Substitutions in a nanobody designed against a DUF4303 protein

The starting design is a 115-residue nanobody modelled against a DUF4303 domain-containing protein from Eubacteriales. All structures and outcomes here, including the effect of each sequence change, are inferred from computer predictions rather than measured.

Target sequence: MEQFFLDLQPAIEKAVRHTMEKIRLEIGKEHIYSAALVTDSDCITLFLAVNTEEALARRDETDRTPERLAELRKYWSEELVSHVADGSFSLNRYIPDEWGYSDGTNSELNQVSRQLYDQEATLSDTDDDAYDEVHEQFQEQFLETVALVFETLQAEGVFAPETLCFISMSDDDRTPDIEDDSARRLNTPEQYEQFQTWASFFNG

Starting nanobody sequence: QVQLQESGGGLVQAGGSLRLSCAASGSIPRRYDMTWYRQAPGKQREWVATMASIGMAAYASSVEGRFTLSRDNAKNTVYLQMNSLKPEDTAVYYCNLSIDSKKYWGQGTQVTVSS

This is the structural model for those sequences.
Amino acid sequence: MEQFFLDLQPAIEKAVRHTMEKIRLEIGKEHIYSAALVTDSDCITLFLAVNTEEALARRDETDRTPERLAELRKYWSEELVSHVADGSFSLNRYIPDEWGYSDGTNSELNQVSRQLYDQEATLSDTDDDAYDEVHEQFQEQFLETVALVFETLQAEGVFAPETLCFISMSDDDRTPDIEDDSARRLNTPEQYEQFQTWASFFNG
Amino acid sequence: QVQLQESGGGLVQAGGSLRLSCAASGSIPRRYDMTWYRQAPGKQREWVATMASIGMAAYASSVEGRFTLSRDNAKNTVYLQMNSLKPEDTAVYYCNLSIDSKKYWGQGTQVTVSS
Repeated sequence: MEQFFLDLQPAIEKAVRHTMEKIRLEIGKEHIYSAALVTDSDCITLFLAVNTEEALARRDETDRTPERLAELRKYWSEELVSHVADGSFSLNRYIPDEWGYSDGTNSELNQVSRQLYDQEATLSDTDDDAYDEVHEQFQEQFLETVALVFETLQAEGVFAPETLCFISMSDDDRTPDIEDDSARRLNTPEQYEQFQTWASFFNG
Repeated sequence: QVQLQESGGGLVQAGGSLRLSCAASGSIPRRYDMTWYRQAPGKQREWVATMASIGMAAYASSVEGRFTLSRDNAKNTVYLQMNSLKPEDTAVYYCNLSIDSKKYWGQGTQVTVSS
């Protein structure tokens, strides 16, 4: 398990570095404000999502249409939606699912996802009583590895200092804690305060 | 109270194509992943592909380049387009929906690829 993540870390770094080169060509002159590495609750996938201020503004404009506001009310409180409607809250700022740029089909991160699945699948051969503990260790080591990838790439300048970096999980109720912990770790106190201010709109 | 309905399985000759559908109904949250697994007789269930909530897909090496996922968020449906089918793709295909670490399974759809 430990050697697996030691070998995986440089593979993720390579895949993310190359994906960011492609995304920068796609975005042109737009201004990146945030990037996220996104996994699932079993930690068998890894994807990169990136957003720009310009893409966010286009999405915010769309979210203020009557049709989109009606759809948002299915999932969010009237108080939150009213702030979306009047422009005082940018709902999608740190929701990677709604961002404008991501790794493409058959990306190098797909190879990382295959390795994750193959390794996670070996855990099903363990005793049922031990499986939960071993799987939790797998998840913890994976999330630590992803944080180290971000730190390495930040030091290389792959992510600019103004880019808020965090880790997200697409299907887990722990997602707010995972996002908060990584946002605190990977960014300046000022950037983290901006993330917390945004997040406070969901605490109602 | 999530229900999954799989469709699109059947018998096809090698080299042919099929499109599987997995439609989710009930109390479906905004964020969920859908995964296809398959199981041939006498074998362990194997991962085929995952469509993550961010709209991206990951594929097992055995199907990469031949199978393609797509998603219709308005219908809460994920499609698996299976091209260049081989006899070794013969299996029961199961869709799985993951919400807050809880897994929901369909009943499966049989895919049979004849030589």

Residues are numbered sequentially along each chain, without an antibody numbering scheme. The nanobody's CDR2 loop lies across target Phe47, in a strand, and reaches Pro96 and Asp97. CDR1 and CDR3 face acidic target loops that include Asp42, Asp97 and Asp171 to Asp173, while the framework leans on a target helix bearing Arg114 and Tyr117. Each variant changes the nanobody and is compared with the parent sequence, meaning the best design up to that point.

Could R31T, in CDR1, weaken the interaction with the target? Yes, it is predicted to weaken it. Binder Arg31 packs against target Asp97 and Ser170, forms a salt bridge with Asp97 and hydrogen-bonds to the backbone of Met169. Threonine keeps only the packing on Asp97, and probably lacks the reach and charge this acidic site favors. Arg31 stays.

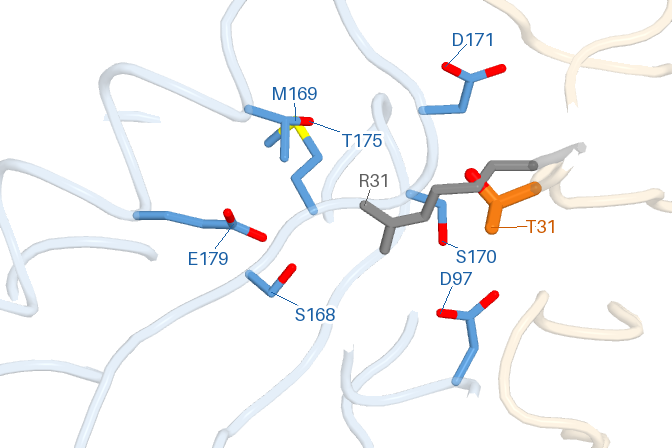
R31T near target Asp97, Met169 and Ser170, with the old side chain in gray, the new one in orange and target residues in blue. Here and below, any dashes link polar atoms that lie close in one sampled model; the text counts only contacts that most of the models share.

Does combining D33A in CDR1 with S53N in CDR2 disrupt association with the target? No, the model predicts that it promotes association. Binder Asp33 hydrogen-bonds to target Ser170 but sits close to the like charges of Asp40 and Asp171; alanine is neutral and only grazes all three. Binder Ser53 hydrogen-bonds to target Asp97, whereas asparagine bonds to that residue's backbone and also packs against it. Relief of repulsion and a closer fit could both help, but their shares cannot be separated. Although binder Ile54 loses its packing on target Val38 and Phe47, both substitutions enter the parent sequence.

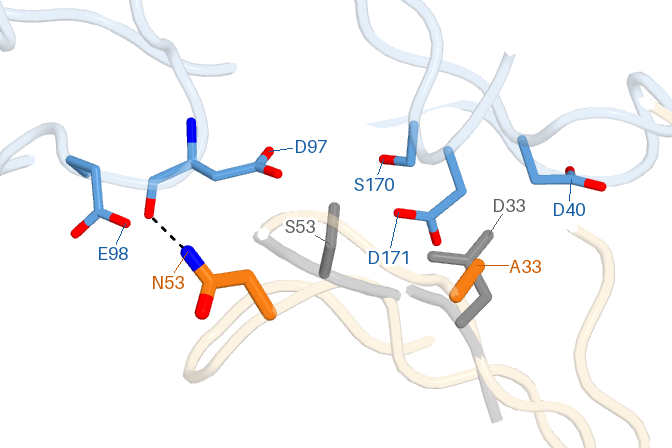
D33A and S53N with target Asp40, Asp97, Ser170 and Asp171.

Tell me whether R30K in CDR1, together with M56I in CDR2, affects binding. It seems to: predicted binding weakens greatly. Lysine keeps binder Arg30's salt bridge to target Glu98, remains near the positive Arg68 and trades packing on Glu98 for Tyr75. Isoleucine, like binder Met56, packs on target Phe47 and Ser102, but touches Asp103 instead of Asp97. These modest shifts do not explain so large a decline, and neither substitution can be singled out. Both are dropped.

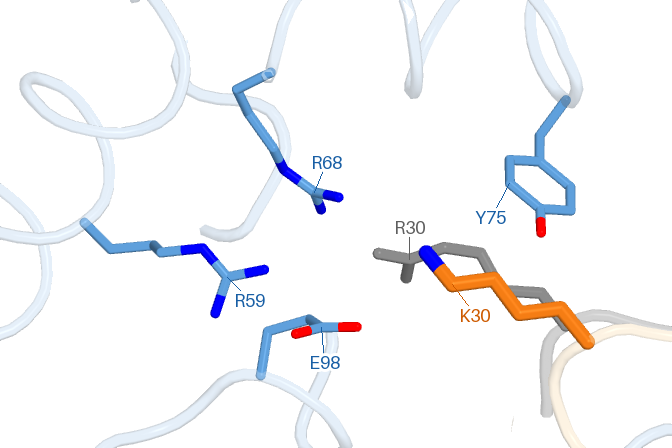
R30K among target Arg59, Arg68, Tyr75 and Glu98.

Could A52G, in CDR2, weaken the interaction? Yes, the prediction is a much weaker one. The methyl group of binder Ala52 rests on target Phe47, and glycine has no lasting contact with the target. Removing the methyl probably leaves a gap beside the aromatic ring and may loosen the loop. The parent sequence keeps alanine.

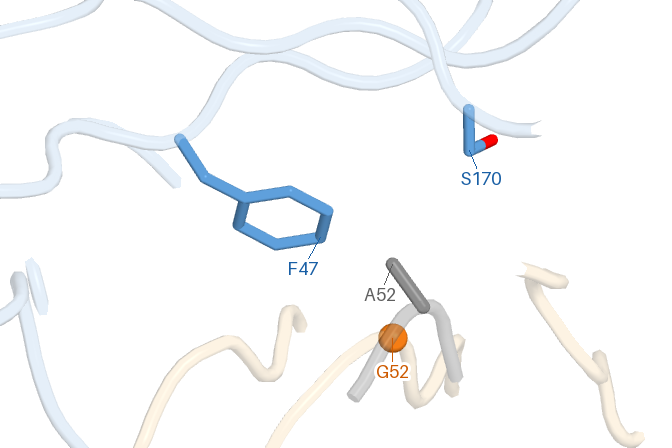
A52G beside target Phe47 and Ser170.

Does Y32R, in CDR1, disrupt association? Yes, predicted association is severely disrupted. Binder Tyr32 only brushes target Asp171, while arginine packs against it. Elsewhere, however, binder Arg30 loses its salt bridge to target Glu98, binder Arg31 its hydrogen bond to target Ser168, and binder Ser61 its packing on target Arg114. The tyrosine may help hold CDR1 in shape despite contributing little direct contact, and it is retained.

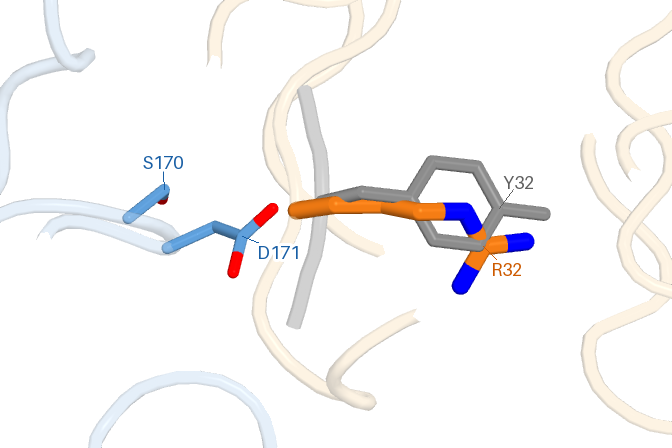
Y32R next to target Ser170 and Asp171.

Tell me whether the CDR2 pair A57F and A58F affects binding. It appears to: modelled binding is far weaker. Binder position 57 stays at the fringe of the interface with either side chain. Binder Ala58 packs only on target Phe47, whereas Phe58 also meets Thr45, Leu46, Asn110 and Ser113. The added bulk may keep the nanobody from seating well, as binder Asp100 loses its packing on target Asp173, but either ring could be responsible. Neither is kept.

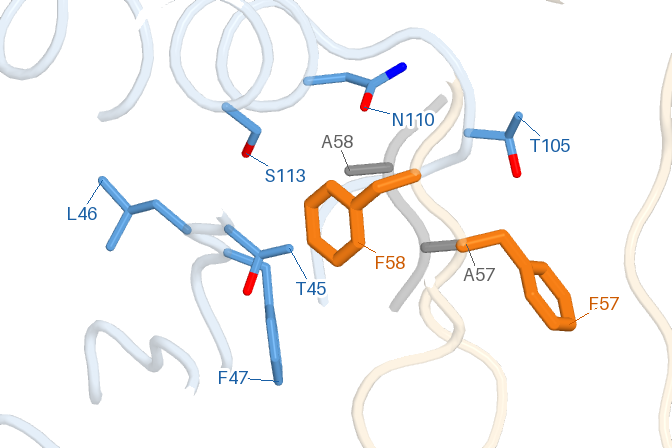
A57F and A58F with target Thr45, Leu46, Phe47, Thr105, Asn110 and Ser113.

Could I99Y, in CDR3, weaken the interaction? Yes, the model expects it to. Binder Ile99 makes only glancing contact with target Asp171, and tyrosine adds a hydrogen bond to Asp173. Meanwhile, binder Asp100 loses its backbone hydrogen bond with target Asp171, and binder Ser101 loses its bond to target Asp172. The larger ring may shift CDR3 unfavorably, though these lost bonds need not be the cause. Isoleucine remains.

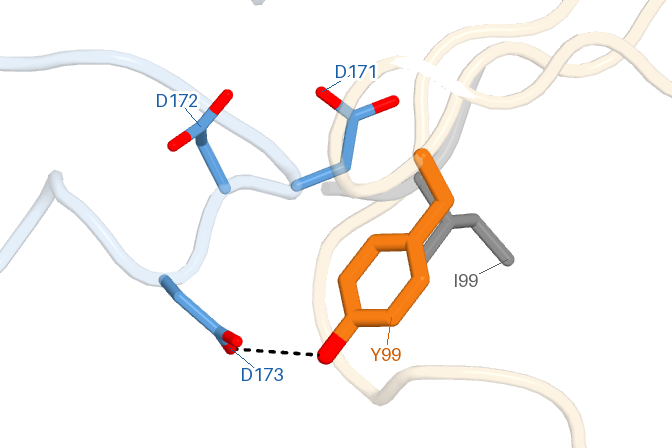
I99Y alongside target Asp171, Asp172 and Asp173.

Does Y32K in CDR1, combined with N53Q in CDR2, disrupt association? Yes, the computed association is much poorer. Unlike the tyrosine, binder Lys32 engages target Asp171 through packing, a backbone hydrogen bond and a salt bridge. Binder Gln53 keeps asparagine's packing and hydrogen bond at target Asp97. These contacts do not account for the decline. Losing Tyr32 is a plausible cause, given Y32R, but the longer glutamine could also contribute. The parent sequence is unchanged.

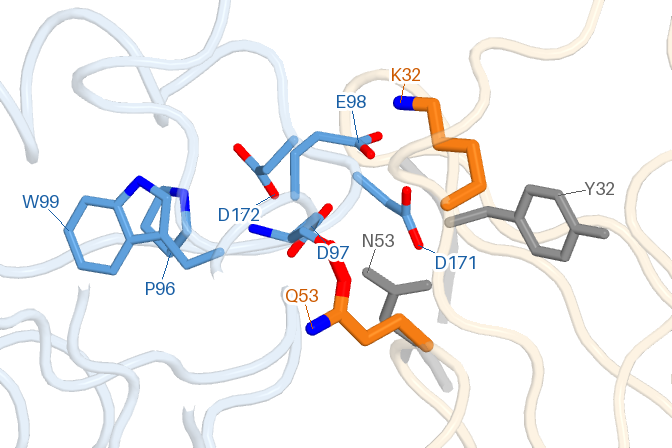
Y32K and N53Q near target Asp97, Glu98, Asp171 and Asp172.

Tell me whether S98T, in CDR3, affects binding. It doesn't appear to: predicted binding is about the same. Serine and threonine both lie just within reach of target Ser41, Asp42 and Asp171, so there seems to be room for the extra methyl. Binder Asp100 loses its backbone hydrogen bond with target Asp171 at no evident cost. With nothing gained, Ser98 stays.

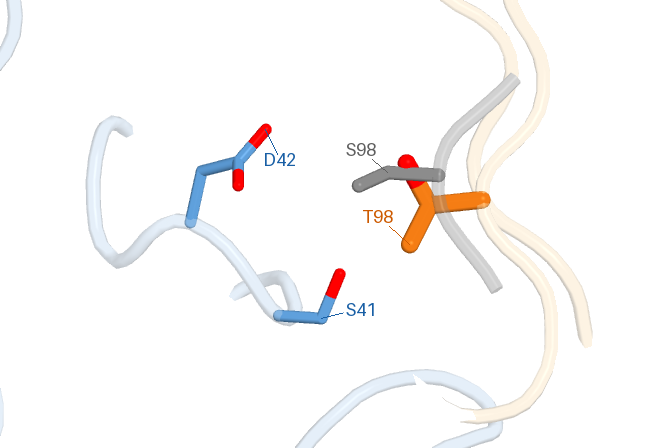
S98T facing target Ser41 and Asp42.

Could K103N, in CDR3, weaken the interaction? Yes, it likely does, according to the model. Binder Lys103 forms a salt bridge with target Asp42, while the shorter, neutral asparagine makes no consistent target contact. Losing that charge pair is the simplest explanation, and lysine is kept.

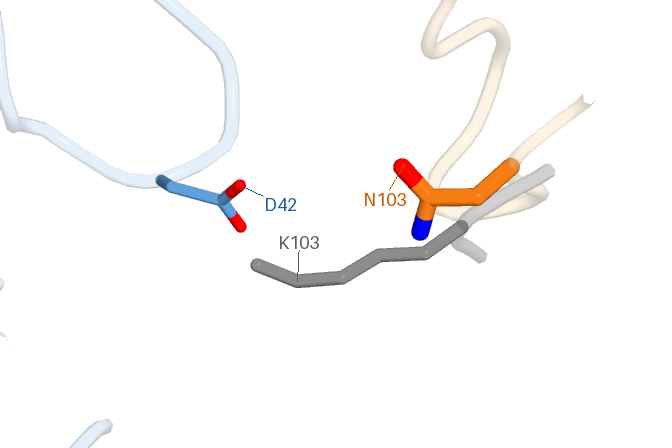
K103N opposite target Asp42.

Does R31P in CDR1, together with D100L in CDR3, disrupt association? Yes, the predicted disruption is severe. In the parent sequence, binder Arg31 forms salt bridges with target Asp97 and Glu179 and a hydrogen bond to Ser168. Binder Asp100 hydrogen-bonds to the backbones of target Asp171 and Asp173, despite sharing their charge. The model cannot place the variant reliably, so its contacts are unknown and this pair alone cannot show which substitution is at fault. Both are discarded.

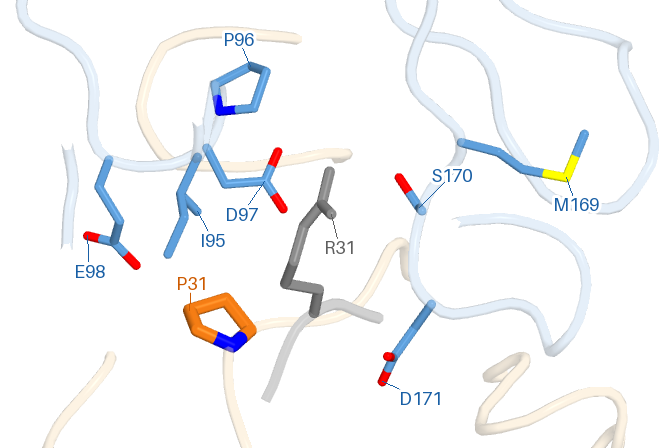
R31P with target Asp97, Met169, Ser170 and Asp171.

Tell me whether R31P by itself affects binding. It seems to: predicted binding falls sharply, again with no reliable placement on the target. Proline cannot form binder Arg31's salt bridges to target Asp97 and Glu179, and its ring restricts the backbone, which may explain why it fares worse than threonine did. R31P is thus sufficient for a large decline, leaving the effect of D100L unknown. Arg31 is retained.

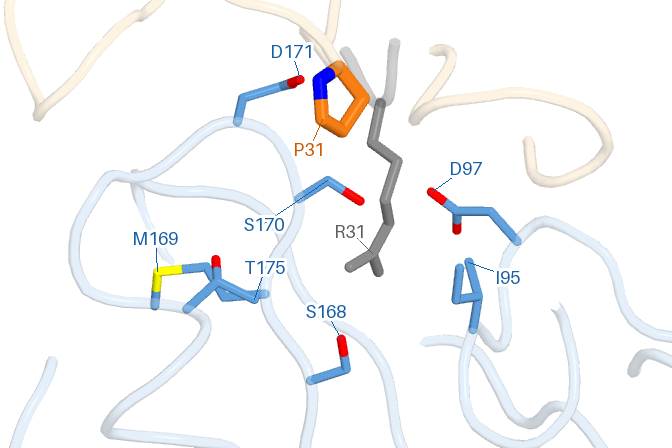
R31P alone near target Asp97, Ser168, Ser170 and Asp171.

Could P29S, in CDR1, weaken the interaction? Unlikely; it is predicted to strengthen it. Binder Pro29 only skims target Asp171, whereas serine hydrogen-bonds to it through both side chain and backbone. A hydroxyl and a backbone NH, which proline lacks, plausibly suit this aspartate. Binder Ile54 also regains its packing on target Val38 and Phe47. The two CDR3 hydrogen bonds lost with I99Y disappear here too, suggesting that they are dispensable. Ser29 joins the parent sequence.

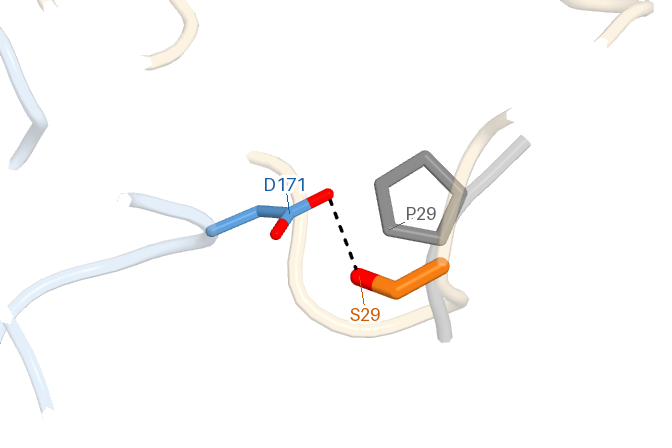
P29S beside target Asp171.

Does M56A, in CDR2, disrupt association? No, association is expected to improve. Binder Met56 packs on target Phe47, Ser102 and Gly104, and alanine keeps only the Phe47 contact. Binder Asp100 also loses a backbone hydrogen bond to target Asp172. The contacts offer no direct reason for the gain, though a small side chain may fit more easily between the ring and the neighboring target loop. Ala56 is carried forward.

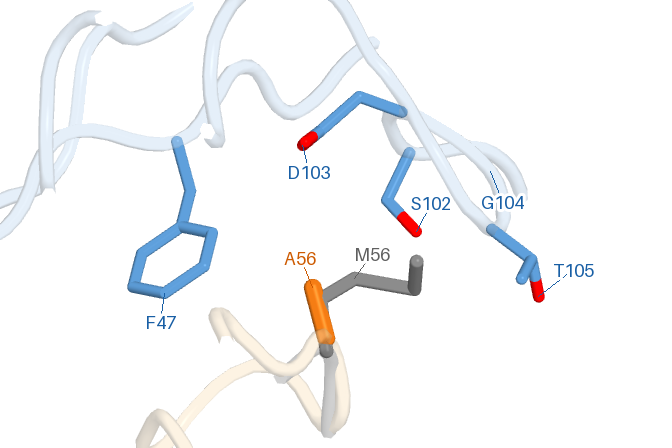
M56A with target Phe47, Ser102, Asp103 and Gly104.

Tell me whether A58G, in CDR2, affects binding. It appears to: computed binding becomes far weaker. Binder Ala58 packs on target Phe47, while glycine scarcely reaches Phe47 or Asn110. As at position 52, the methyl group probably supplies a close hydrophobic fit and steadies the backbone. Alanine stays.

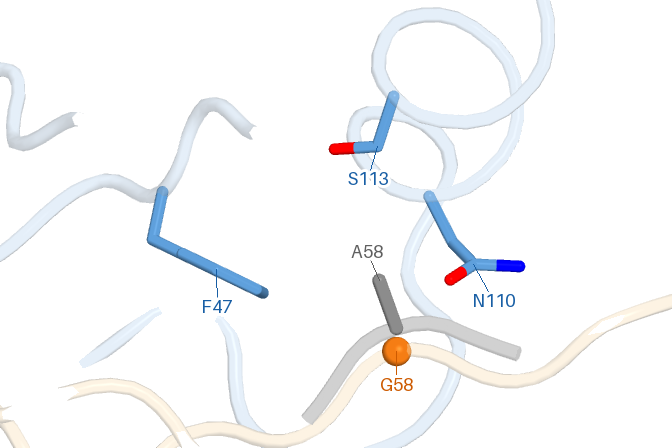
A58G near target Phe47, Asn110 and Ser113.

Could R31Y in CDR1, with A58T in CDR2, weaken the interaction? Yes, the model predicts a drastic weakening and finds no dependable arrangement for the complex. Binder Arg31 now shares a backbone hydrogen bond with target Asp171 as well as its salt bridges to Asp97 and Glu179, and tyrosine lacks the charge for those bridges. Threonine puts a branched, polar group where binder Ala58 meets target Phe47. Either change could be costly, and neither is adopted.

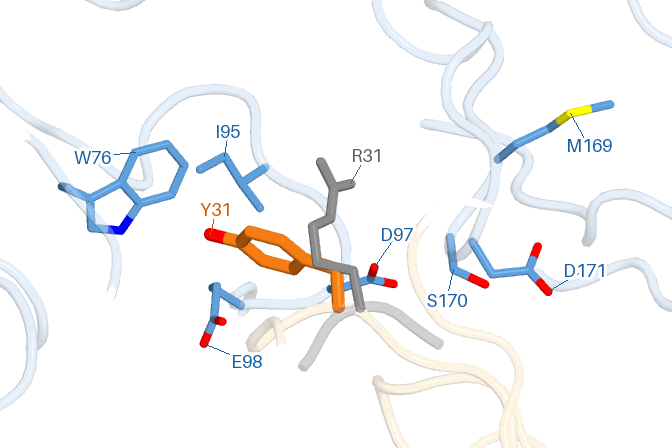
R31Y among target Trp76, Asp97, Ser170 and Asp171.

Does K103M, in CDR3, disrupt association? Yes, predicted association is weaker. Methionine approaches lysine in length but is uncharged, so the salt bridge with target Asp42 gives way to a faint contact. Binder Ile54 also loses its packing on target Asp97. Together with K103N, this suggests that the positive charge matters and length alone is insufficient. Lys103 remains.

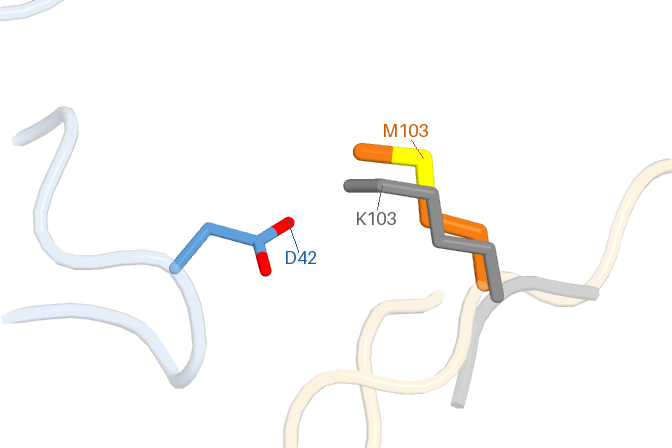
K103M facing target Asp42.

The best design overall carries P29S, D33A, S53N and M56A. It is predicted to bind far better than the starting design, and its interface is modelled with confidence.

Final nanobody sequence: QVQLQESGGGLVQAGGSLRLSCAASGSISRRYAMTWYRQAPGKQREWVATMANIGAAAYASSVEGRFTLSRDNAKNTVYLQMNSLKPEDTAVYYCNLSIDSKKYWGQGTQVTVSS

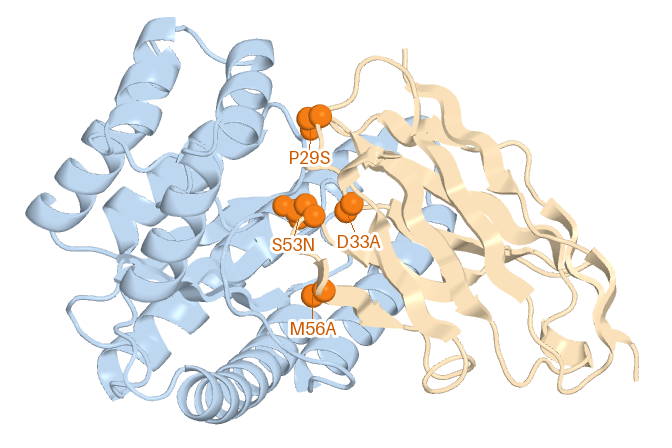
The whole final complex, with the target in pale blue, the binder in pale orange and side chains that differ from the start as orange spheres.

The predictions favor small hydrophobic side chains around target Phe47: alanine at binder positions 52, 56 and 58, alongside Ile54, which also reaches target Val38, Pro96 and Asp97. The binder framework adds untested support, with Tyr37 and Trp47 on target Tyr117 and Glu64 paired with target Arg114.

On the acidic loops, the predictions favor precisely placed charges and hydrogen-bond donors: binder Arg31 for target Asp97 and Glu179, binder Lys103 for target Asp42, and binder Ser29 for target Asp171. Binder Ala33 and Asn53 are favored as a pair, one removing a negative charge near target Asp40 and Asp171 and the other fitting against target Asp97. Binder position 98 tolerates serine or threonine.

The predictions argue against glycine at binder position 52 or 58, neutral replacements for Arg31 or Lys103, tyrosine at 99 and paired phenylalanines at 57 and 58. They also favor keeping binder Tyr32, since both variants with a positive charge there fare much worse even while making more contact with target Asp171.